# Editing a minibinder against a TNase-like protein

The target is a TNase-like domain-containing protein from Phenylobacterium.

Target sequence: MGPQLTRDISAAAPSPPPLAGAGRPIDGDTFALGAARIRLWGIDAPEADTRLGRDATRLMATVLAQGPVSCEDTGGRSHDRIVARCDDASGRDLAERMVAAGLAVDWPKFSRGRYAAAEAQARRAGLGVHAPSPDEAFPAG

Starting binder: DDIDEDKRRYRREIRRLVREYVAAGKSLREALRLAKEAMGSRDTVWFRYRFRRAFERERARRAA

Backbone model:
Amino acid sequence: MGPQLTRDISAAAPSPPPLAGAGRPIDGDTFALGAARIRLWGIDAPEADTRLGRDATRLMATVLAQGPVSCEDTGGRSHDRIVARCDDASGRDLAERMVAAGLAVDWPKFSRGRYAAAEAQARRAGLGVHAPSPDEAFPAG
Amino acid sequence: DDIDEDKRRYRREIRRLVREYVAAGKSLREALRLAKEAMGSRDTVWFRYRFRRAFERERARRAA
């Protein structure tokens, strides 16, 4: 309660509260956290109206059901969404989980390759977007 | 809003190439090879999925 209190408050905008709590899935790279919509930083998920996009939404739902998440606002915005890096209830990087399952890809322009190792592992395992597409398979007859 | 702009630019380029290659009578297989080289694919499987869907839609539109 020093003599500097009022000046410090006046000189700096209040920081937003920490983004933490129970998440509700929206799609493979977006979820609701209270009144906020969170877009995961550094990755890109398949479109929600595709089979792989629906799989990504289901994984998001599974991870969010395991407990509260904790997000760091990057300062970035995407429409009405806060672009954030988030840890799941176990302290694991949520975006990394999505990439490791093959249900999102690293986006190096923004991530500077942060998820490249997880993506390489998913590719070697043929998971999700790295599996042969039924639409690209040759017909049997 | 860099993410949104990058996604819009990516989608516009796919649509541009699709229209070009459909108008030129390219097969899907040939069009995919040309487009991948032109764009420098960021996600080969995901790129192929988006391009194929757009190509098939454009071909259907022209046939109607």

All structures and effects on binding here are computed, not measured, and reflect how a structure prediction model judges the interface.

## Candidate 1: I3F

Ile3, in the binder's first helix, becomes phenylalanine. It has no assignable partners, because the model cannot reliably place the starting design. The edit is predicted to be neutral and is not kept. Phe3 rests against the target's Arg39, Trp107 and Phe110, but these contacts bring no evident advantage.

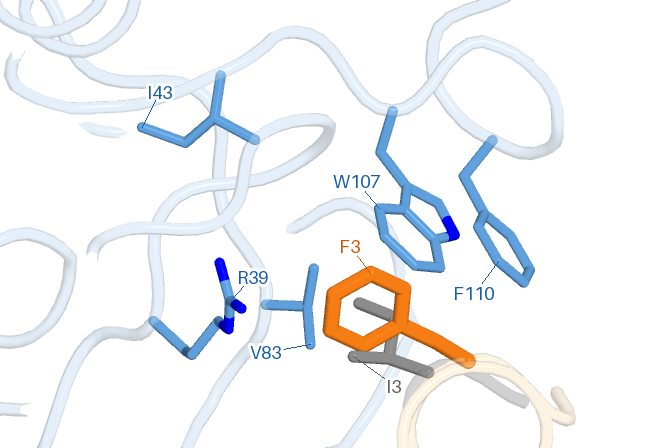
I3F near target Arg39, Trp107 and Phe110, with the old side chain gray, the new one orange and target residues blue. Throughout, dashed lines are the polar contacts of just the one model drawn; the text goes by what most predictions agree on, which may be fewer bonds.

## Candidate 2: R50N

In the same unplaced binder, Arg50 of the third helix becomes asparagine. This is predicted to improve binding, and the candidate becomes the working design. Asn50 makes no consistent contact with the target, so the benefit may come from removing a long, positive side chain that hinders docking.

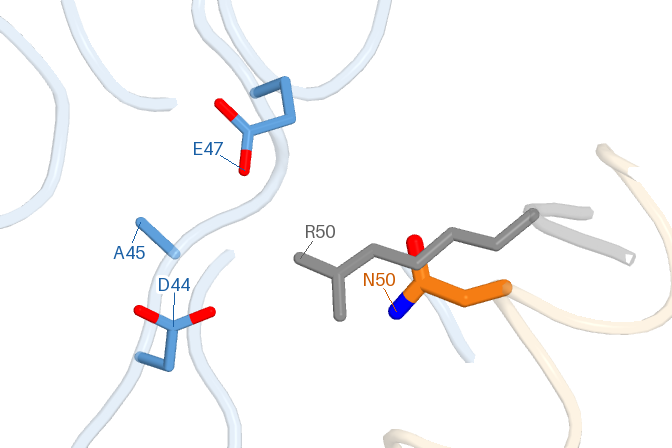
R50N with target Asp44, Ala45 and Glu47.

## Candidate 3: R48E

Glutamate replaces the binder's Arg48, a third-helix residue close to the like charge of target Arg123. The predicted effect is negative, and Arg48 stays. Glu48 does form a salt bridge with that arginine, but the binder moves and its Tyr10 leaves target Trp107. The new ion pair apparently fails to repay the disturbance elsewhere.

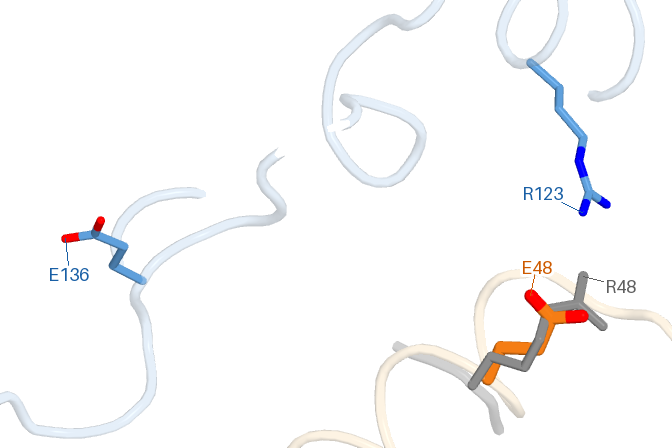
R48E with target Arg123 and Glu136.

## Candidate 4: D6E

Binder Asp6, in the first helix, lies against target Trp107, hydrogen-bonds to it and pairs with target Lys109. Lengthening it to glutamate leaves predicted binding about the same, so the working design is unchanged. Glu6 keeps the salt bridge and trades the hydrogen bond for added packing against target Lys109 and Phe110, perhaps an even exchange.

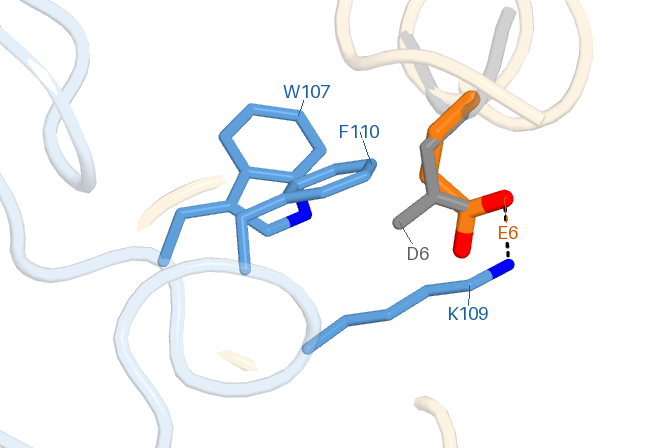
D6E with target Trp107, Lys109 and Phe110.

## Candidate 5: R52V

Arg52, which reaches from the binder's third helix to target Ser133, becomes valine. The candidate is far less likely to bind, by the model, and is dropped. It has no dependable placement. Valine is short and less suited to a helix than arginine, so both reach and helix stability may suffer.

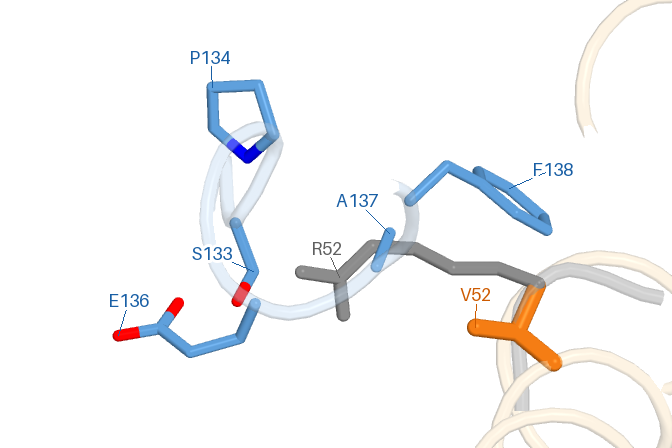
R52V with target Ser133, Pro134 and Glu136.

## Candidate 6: L28R

Leu28, in the binder's second helix, only grazes target Asp135. Changing it to arginine is predicted to impair binding, and leucine is retained. Although an opposite charge is nearby, the model no longer settles on a binding arrangement, leaving no contacts to explain the loss.

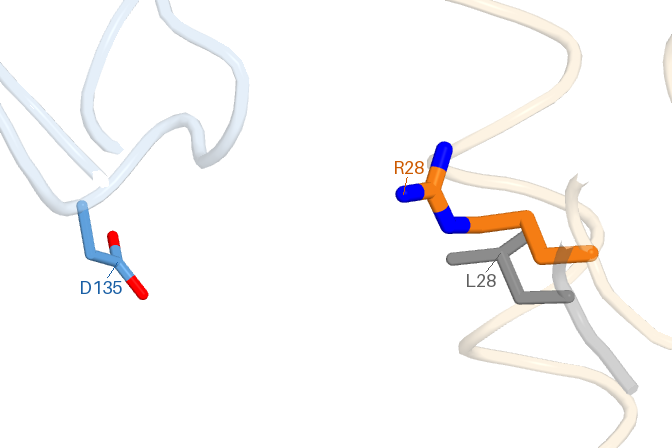
L28R with target Asp135.

## Candidate 7: I3W

Binder Ile3, now seated against target Arg39, Trp107 and Phe110, becomes tryptophan. The candidate is expected to be a weaker binder and is set aside. Trp3 additionally reaches target Trp41 and Val83, but binder Lys7 loses its packing against target Asp44. The large ring may keep the rest of the helix from sitting closely.

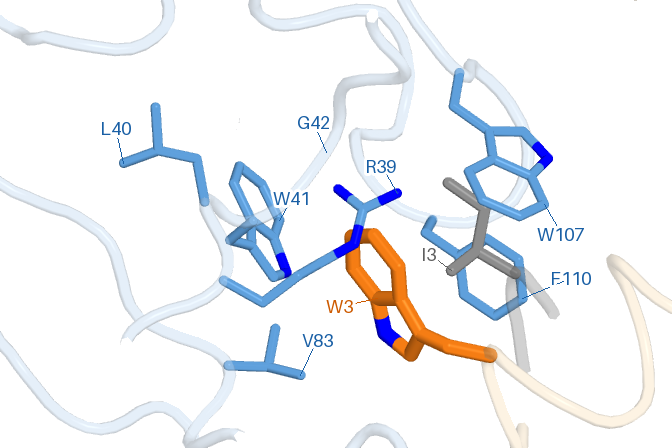
I3W with target Arg39, Trp41, Val83, Trp107 and Phe110.

## Candidate 8: D1E, K7R and R52V

Three binder residues change: Asp1 to glutamate, Lys7 to arginine and Arg52 to valine. The terminal Asp1 pairs with target Lys109, and Arg52 touches target Ser133. Lys7, in the first helix, forms a salt bridge with target Asp44 and lies against target Trp107, near the like charge of target Arg39.

The combination is predicted to be deleterious and is not kept. In a shifted complex, Glu1 touches target Phe110, Arg7 pairs with target Asp29 and Asp44, and Val52 has no regular partner. R52V is a plausible cause, given its effect alone, but the other edits cannot be judged separately.

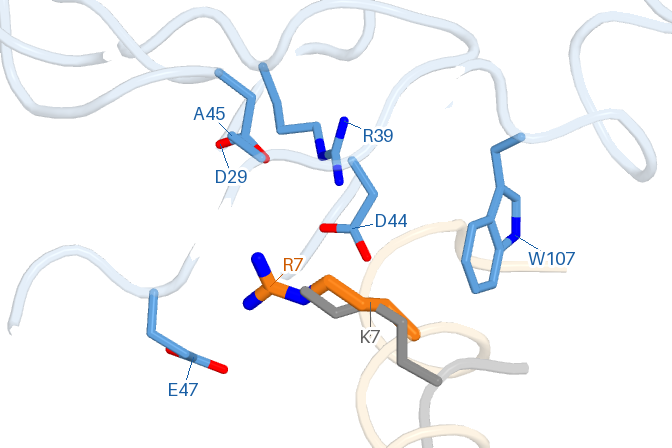
K7R with target Asp29, Arg39, Asp44 and Trp107.

## Candidate 9: D1Y, R29Y and R53Q

Tyrosines replace binder Asp1, the partner of target Lys109, and binder Arg29, which has no consistent contact from the second helix. Glutamine replaces third-helix Arg53, which touches target Thr50. By the model, binding becomes less likely, and none of the edits is retained.

Tyr1 hydrogen-bonds to target Thr74 and, backbone to backbone, to target Arg77, while Tyr29 and Gln53 find no lasting partners. The binder moves, losing its Asp6 contacts with target Trp107 and its Lys7 packing against target Asp44. Those contacts may be worth more than their replacements.

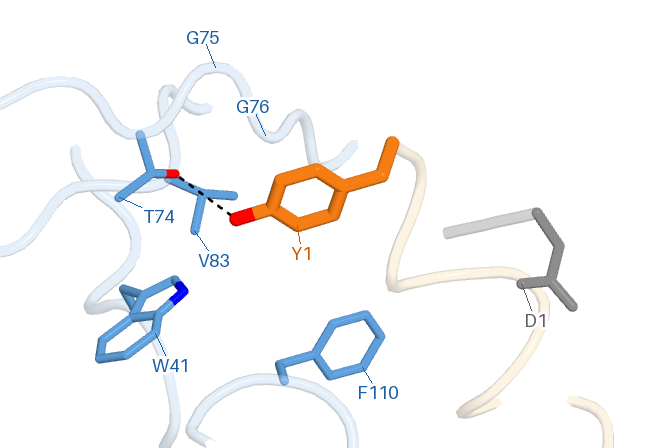
D1Y with target Thr74, Gly75, Gly76 and Phe110, the old binder overlaid on the new placement.

## Candidate 10: R29K

Binder Arg29, without a regular target partner, becomes lysine. Although the charge is preserved, the predicted effect is negative, and arginine stays. Lys29 is also unengaged, yet the binder shifts: its Val45 moves from target Val105 to Val129, which binder Tyr49 leaves. Local contacts do not explain this rearrangement.

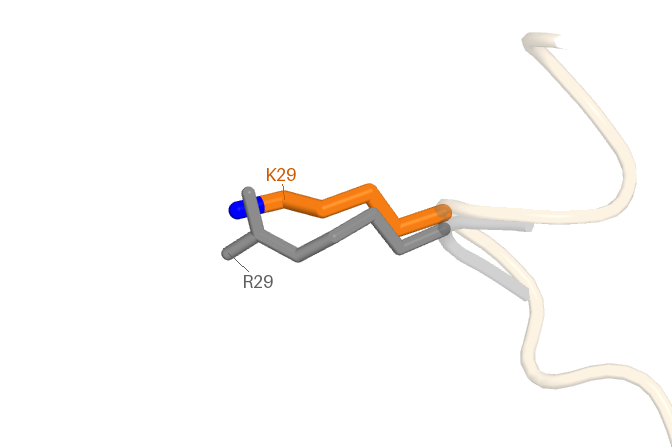
R29K, with the old binder overlaid on the new placement and no target residue near enough to draw.

## Candidate 11: I3F

Phenylalanine again replaces binder Ile3, this time with Asn50 present and the isoleucine touching target Arg39, Trp107 and Phe110. Predicted binding is essentially unchanged, and Ile3 remains. Phe3 keeps those partners and adds target Asp44. The site seems to tolerate a phenyl ring without rewarding it.

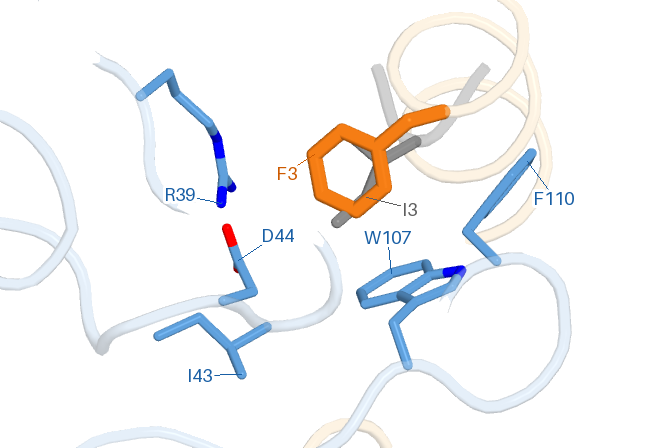
I3F with target Arg39, Asp44, Trp107 and Phe110.

## Candidate 12: R48H

Binder Arg48, near the positive Arg123 of the target, becomes histidine. The edit is predicted to impair binding and is discarded. The model cannot place this candidate with confidence. Since glutamate also fares poorly here, arginine's length or charge probably offers something that outweighs the nearby repulsion.

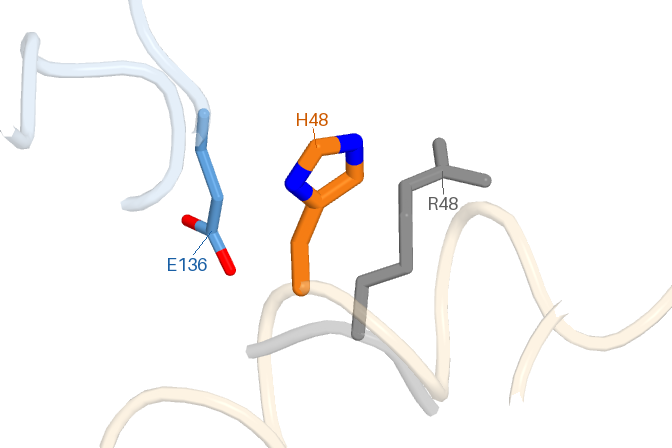
R48H with target Glu136, the candidate overlaid on the earlier design's placement.

## Candidate 13: I3M, K7H and R9K

In the binder's first helix, methionine replaces Ile3 against target Arg39, Trp107 and Phe110. Histidine replaces Lys7, the partner of target Asp44, and lysine replaces Arg9, near target Lys109. A weaker binder is expected, so the working design stands.

Met3 adds target Val83, His7 holds target Asp44 by a hydrogen bond in place of a salt bridge, and Lys9 is unengaged. As the binder shifts, its Asp1 and Tyr10 lose target Lys109 and Trp107, respectively. Losing the charge at position 7 may matter, though no edit is isolated.

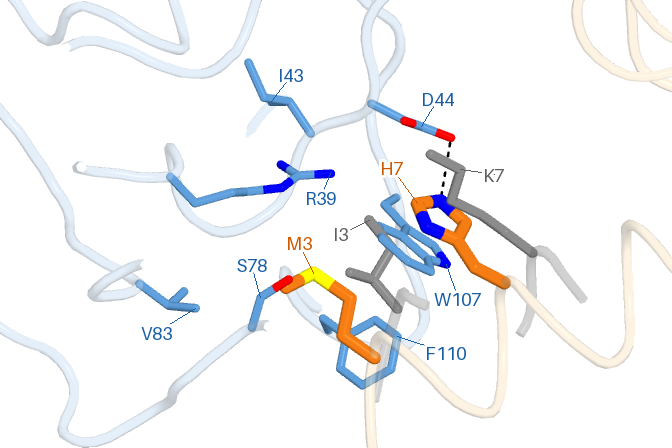
I3M and K7H with target Arg39, Asp44, Val83, Trp107 and Phe110.

## Candidate 14: D6E, K26R and V45S

Binder Asp6, beside target Trp107 and Lys109, becomes glutamate, and the unengaged loop residue Lys26 becomes arginine. Third-helix Val45, which rests on target Val105, Glu119 and His130, becomes serine. Together the edits are predicted to be beneficial, and all three enter the working design.

Glu6 repeats its earlier contacts, Arg26 has no consistent partner, and Ser45 only brushes target Arg123 and His130. D6E alone appears neutral, which suggests a role for the other edits or the combination. A small polar residue may suit the partly charged surface facing position 45.

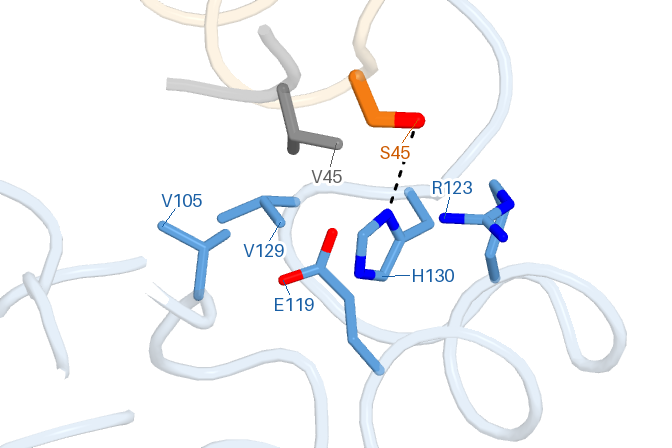
V45S with target Val105, Glu119, Arg123 and His130.

## Candidate 15: K36R

Lys36, in the binder's second helix, has no lasting target contact and becomes arginine. The candidate is more likely to bind, by the model, and the edit is carried forward. Arg36 has no regular partner either, so the contacts leave this gain unexplained.

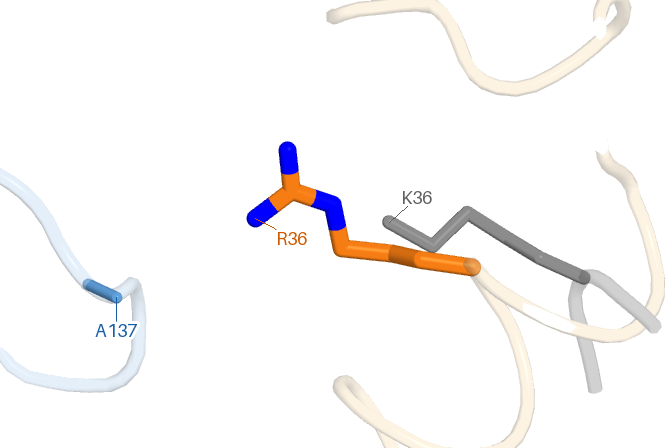
K36R with target Ala137.

## Candidate 16: W46L

Leucine replaces Trp46, which extends from the binder's third helix over target Asp44, Ala45, Pro46, Val105 and Val129. The predicted effect is positive, and Leu46 joins the working design. It keeps all those partners except Val129, which binder Ser45 now touches. Binder Tyr49 gains packing against target Thr50 and a hydrogen bond to the backbone of target Leu52. The smaller hydrophobic group probably lets its neighbors settle closer.

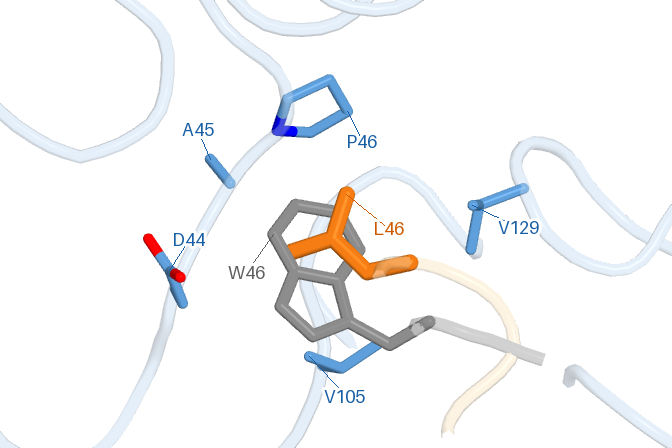
W46L with target Asp44, Ala45, Pro46, Val105 and Val129.

## Candidate 17: S45V

Binder Ser45 now touches target Val129 and His130 and hydrogen-bonds to the histidine. Restoring valine is predicted to be deleterious, so serine stays. Val45 keeps the packing but cannot make the hydrogen bond, and binder Tyr49 moves from target Pro46 toward Pro134 and Asp135. This isolated reversal supports a contribution from serine, plausibly through its hydroxyl group.

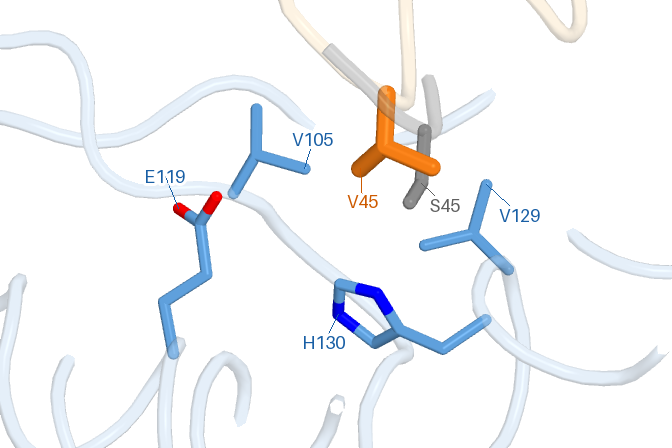
S45V with target Val129 and His130.

## Candidate 18: I3T

Threonine replaces binder Ile3, which sits among target Arg39, Val83, Trp107 and Phe110. The candidate is expected to be a much weaker binder and is dropped. Thr3 retains only Trp107, and the binder shifts, its Asp4 gaining a salt bridge with target Arg81. Threonine is branched like isoleucine but is probably too small and polar to cover this patch.

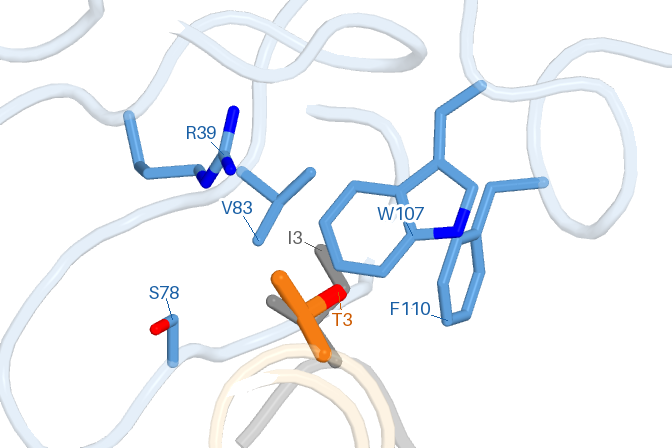
I3T with target Arg39, Val83, Trp107 and Phe110.

## Candidate 19: Y49F

Tyr49, in the binder's third helix, lies against target Pro46, Thr50 and Leu52, hydrogen-bonding to Thr50 and the Leu52 backbone. Removing its hydroxyl to give phenylalanine is predicted to be neutral, and tyrosine is retained. Phe49 contacts target Thr50, Leu52 and Val129 without those bonds, suggesting that the ring matters more than the hydroxyl.

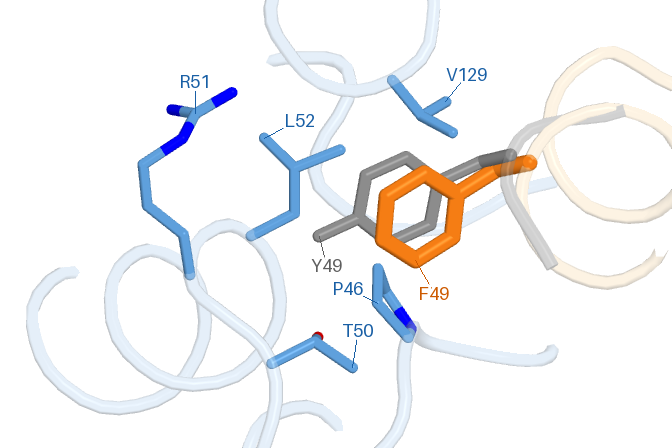
Y49F with target Pro46, Thr50, Leu52 and Val129.

## The final design

The best design is candidate 16, which carries D6E, K26R, K36R, V45S, W46L and R50N. By the model, it is far more likely to bind than the starting design, and its interface is predicted with confidence.

Final sequence: DDIDEEKRRYRREIRRLVREYVAAGRSLREALRLAREAMGSRDTSLFRYNFRRAFERERARRAA

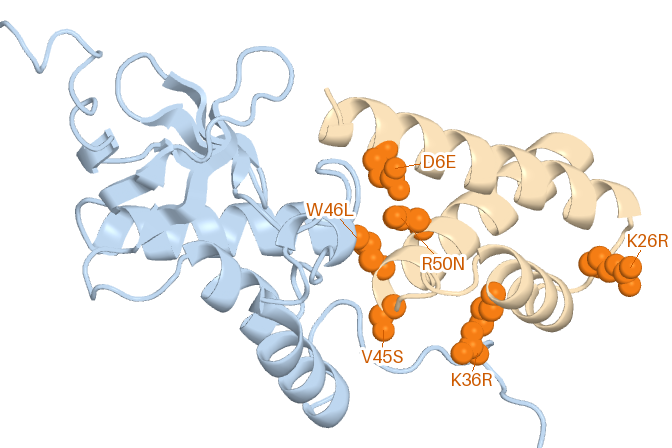
The final complex, with the target pale blue, the binder pale orange and side chains that differ from the start as orange spheres.

## What this target wants from a binder

On the binder's first helix, the predictions favor isoleucine or phenylalanine at position 3, against the target patch around Trp107 and Phe110. Either acidic residue serves at position 6 to pair with target Lys109. In the final model, binder Lys7 pairs with target Asp44 and Glu47, binder Arg11 shares Glu47, and binder Asp4 hydrogen-bonds to target Ser78 and His79.

On the third helix, they favor serine at 45 beside target His130, leucine over tryptophan at 46, and asparagine over arginine at 50. Either tyrosine or phenylalanine fits at 49. Arginine is preferred at 48 and 52, which in the final model form salt bridges with target Glu136 and Asp135, respectively. On the second helix, Leu28, Arg29 and Arg36 are favored for less evident reasons.

The predictions weigh most heavily against threonine at binder position 3 and valine at 52, and also against tryptophan at 3 and glutamate or histidine at 48. They give reason to distrust a new salt bridge or extra packing when it comes with the loss of established first-helix contacts.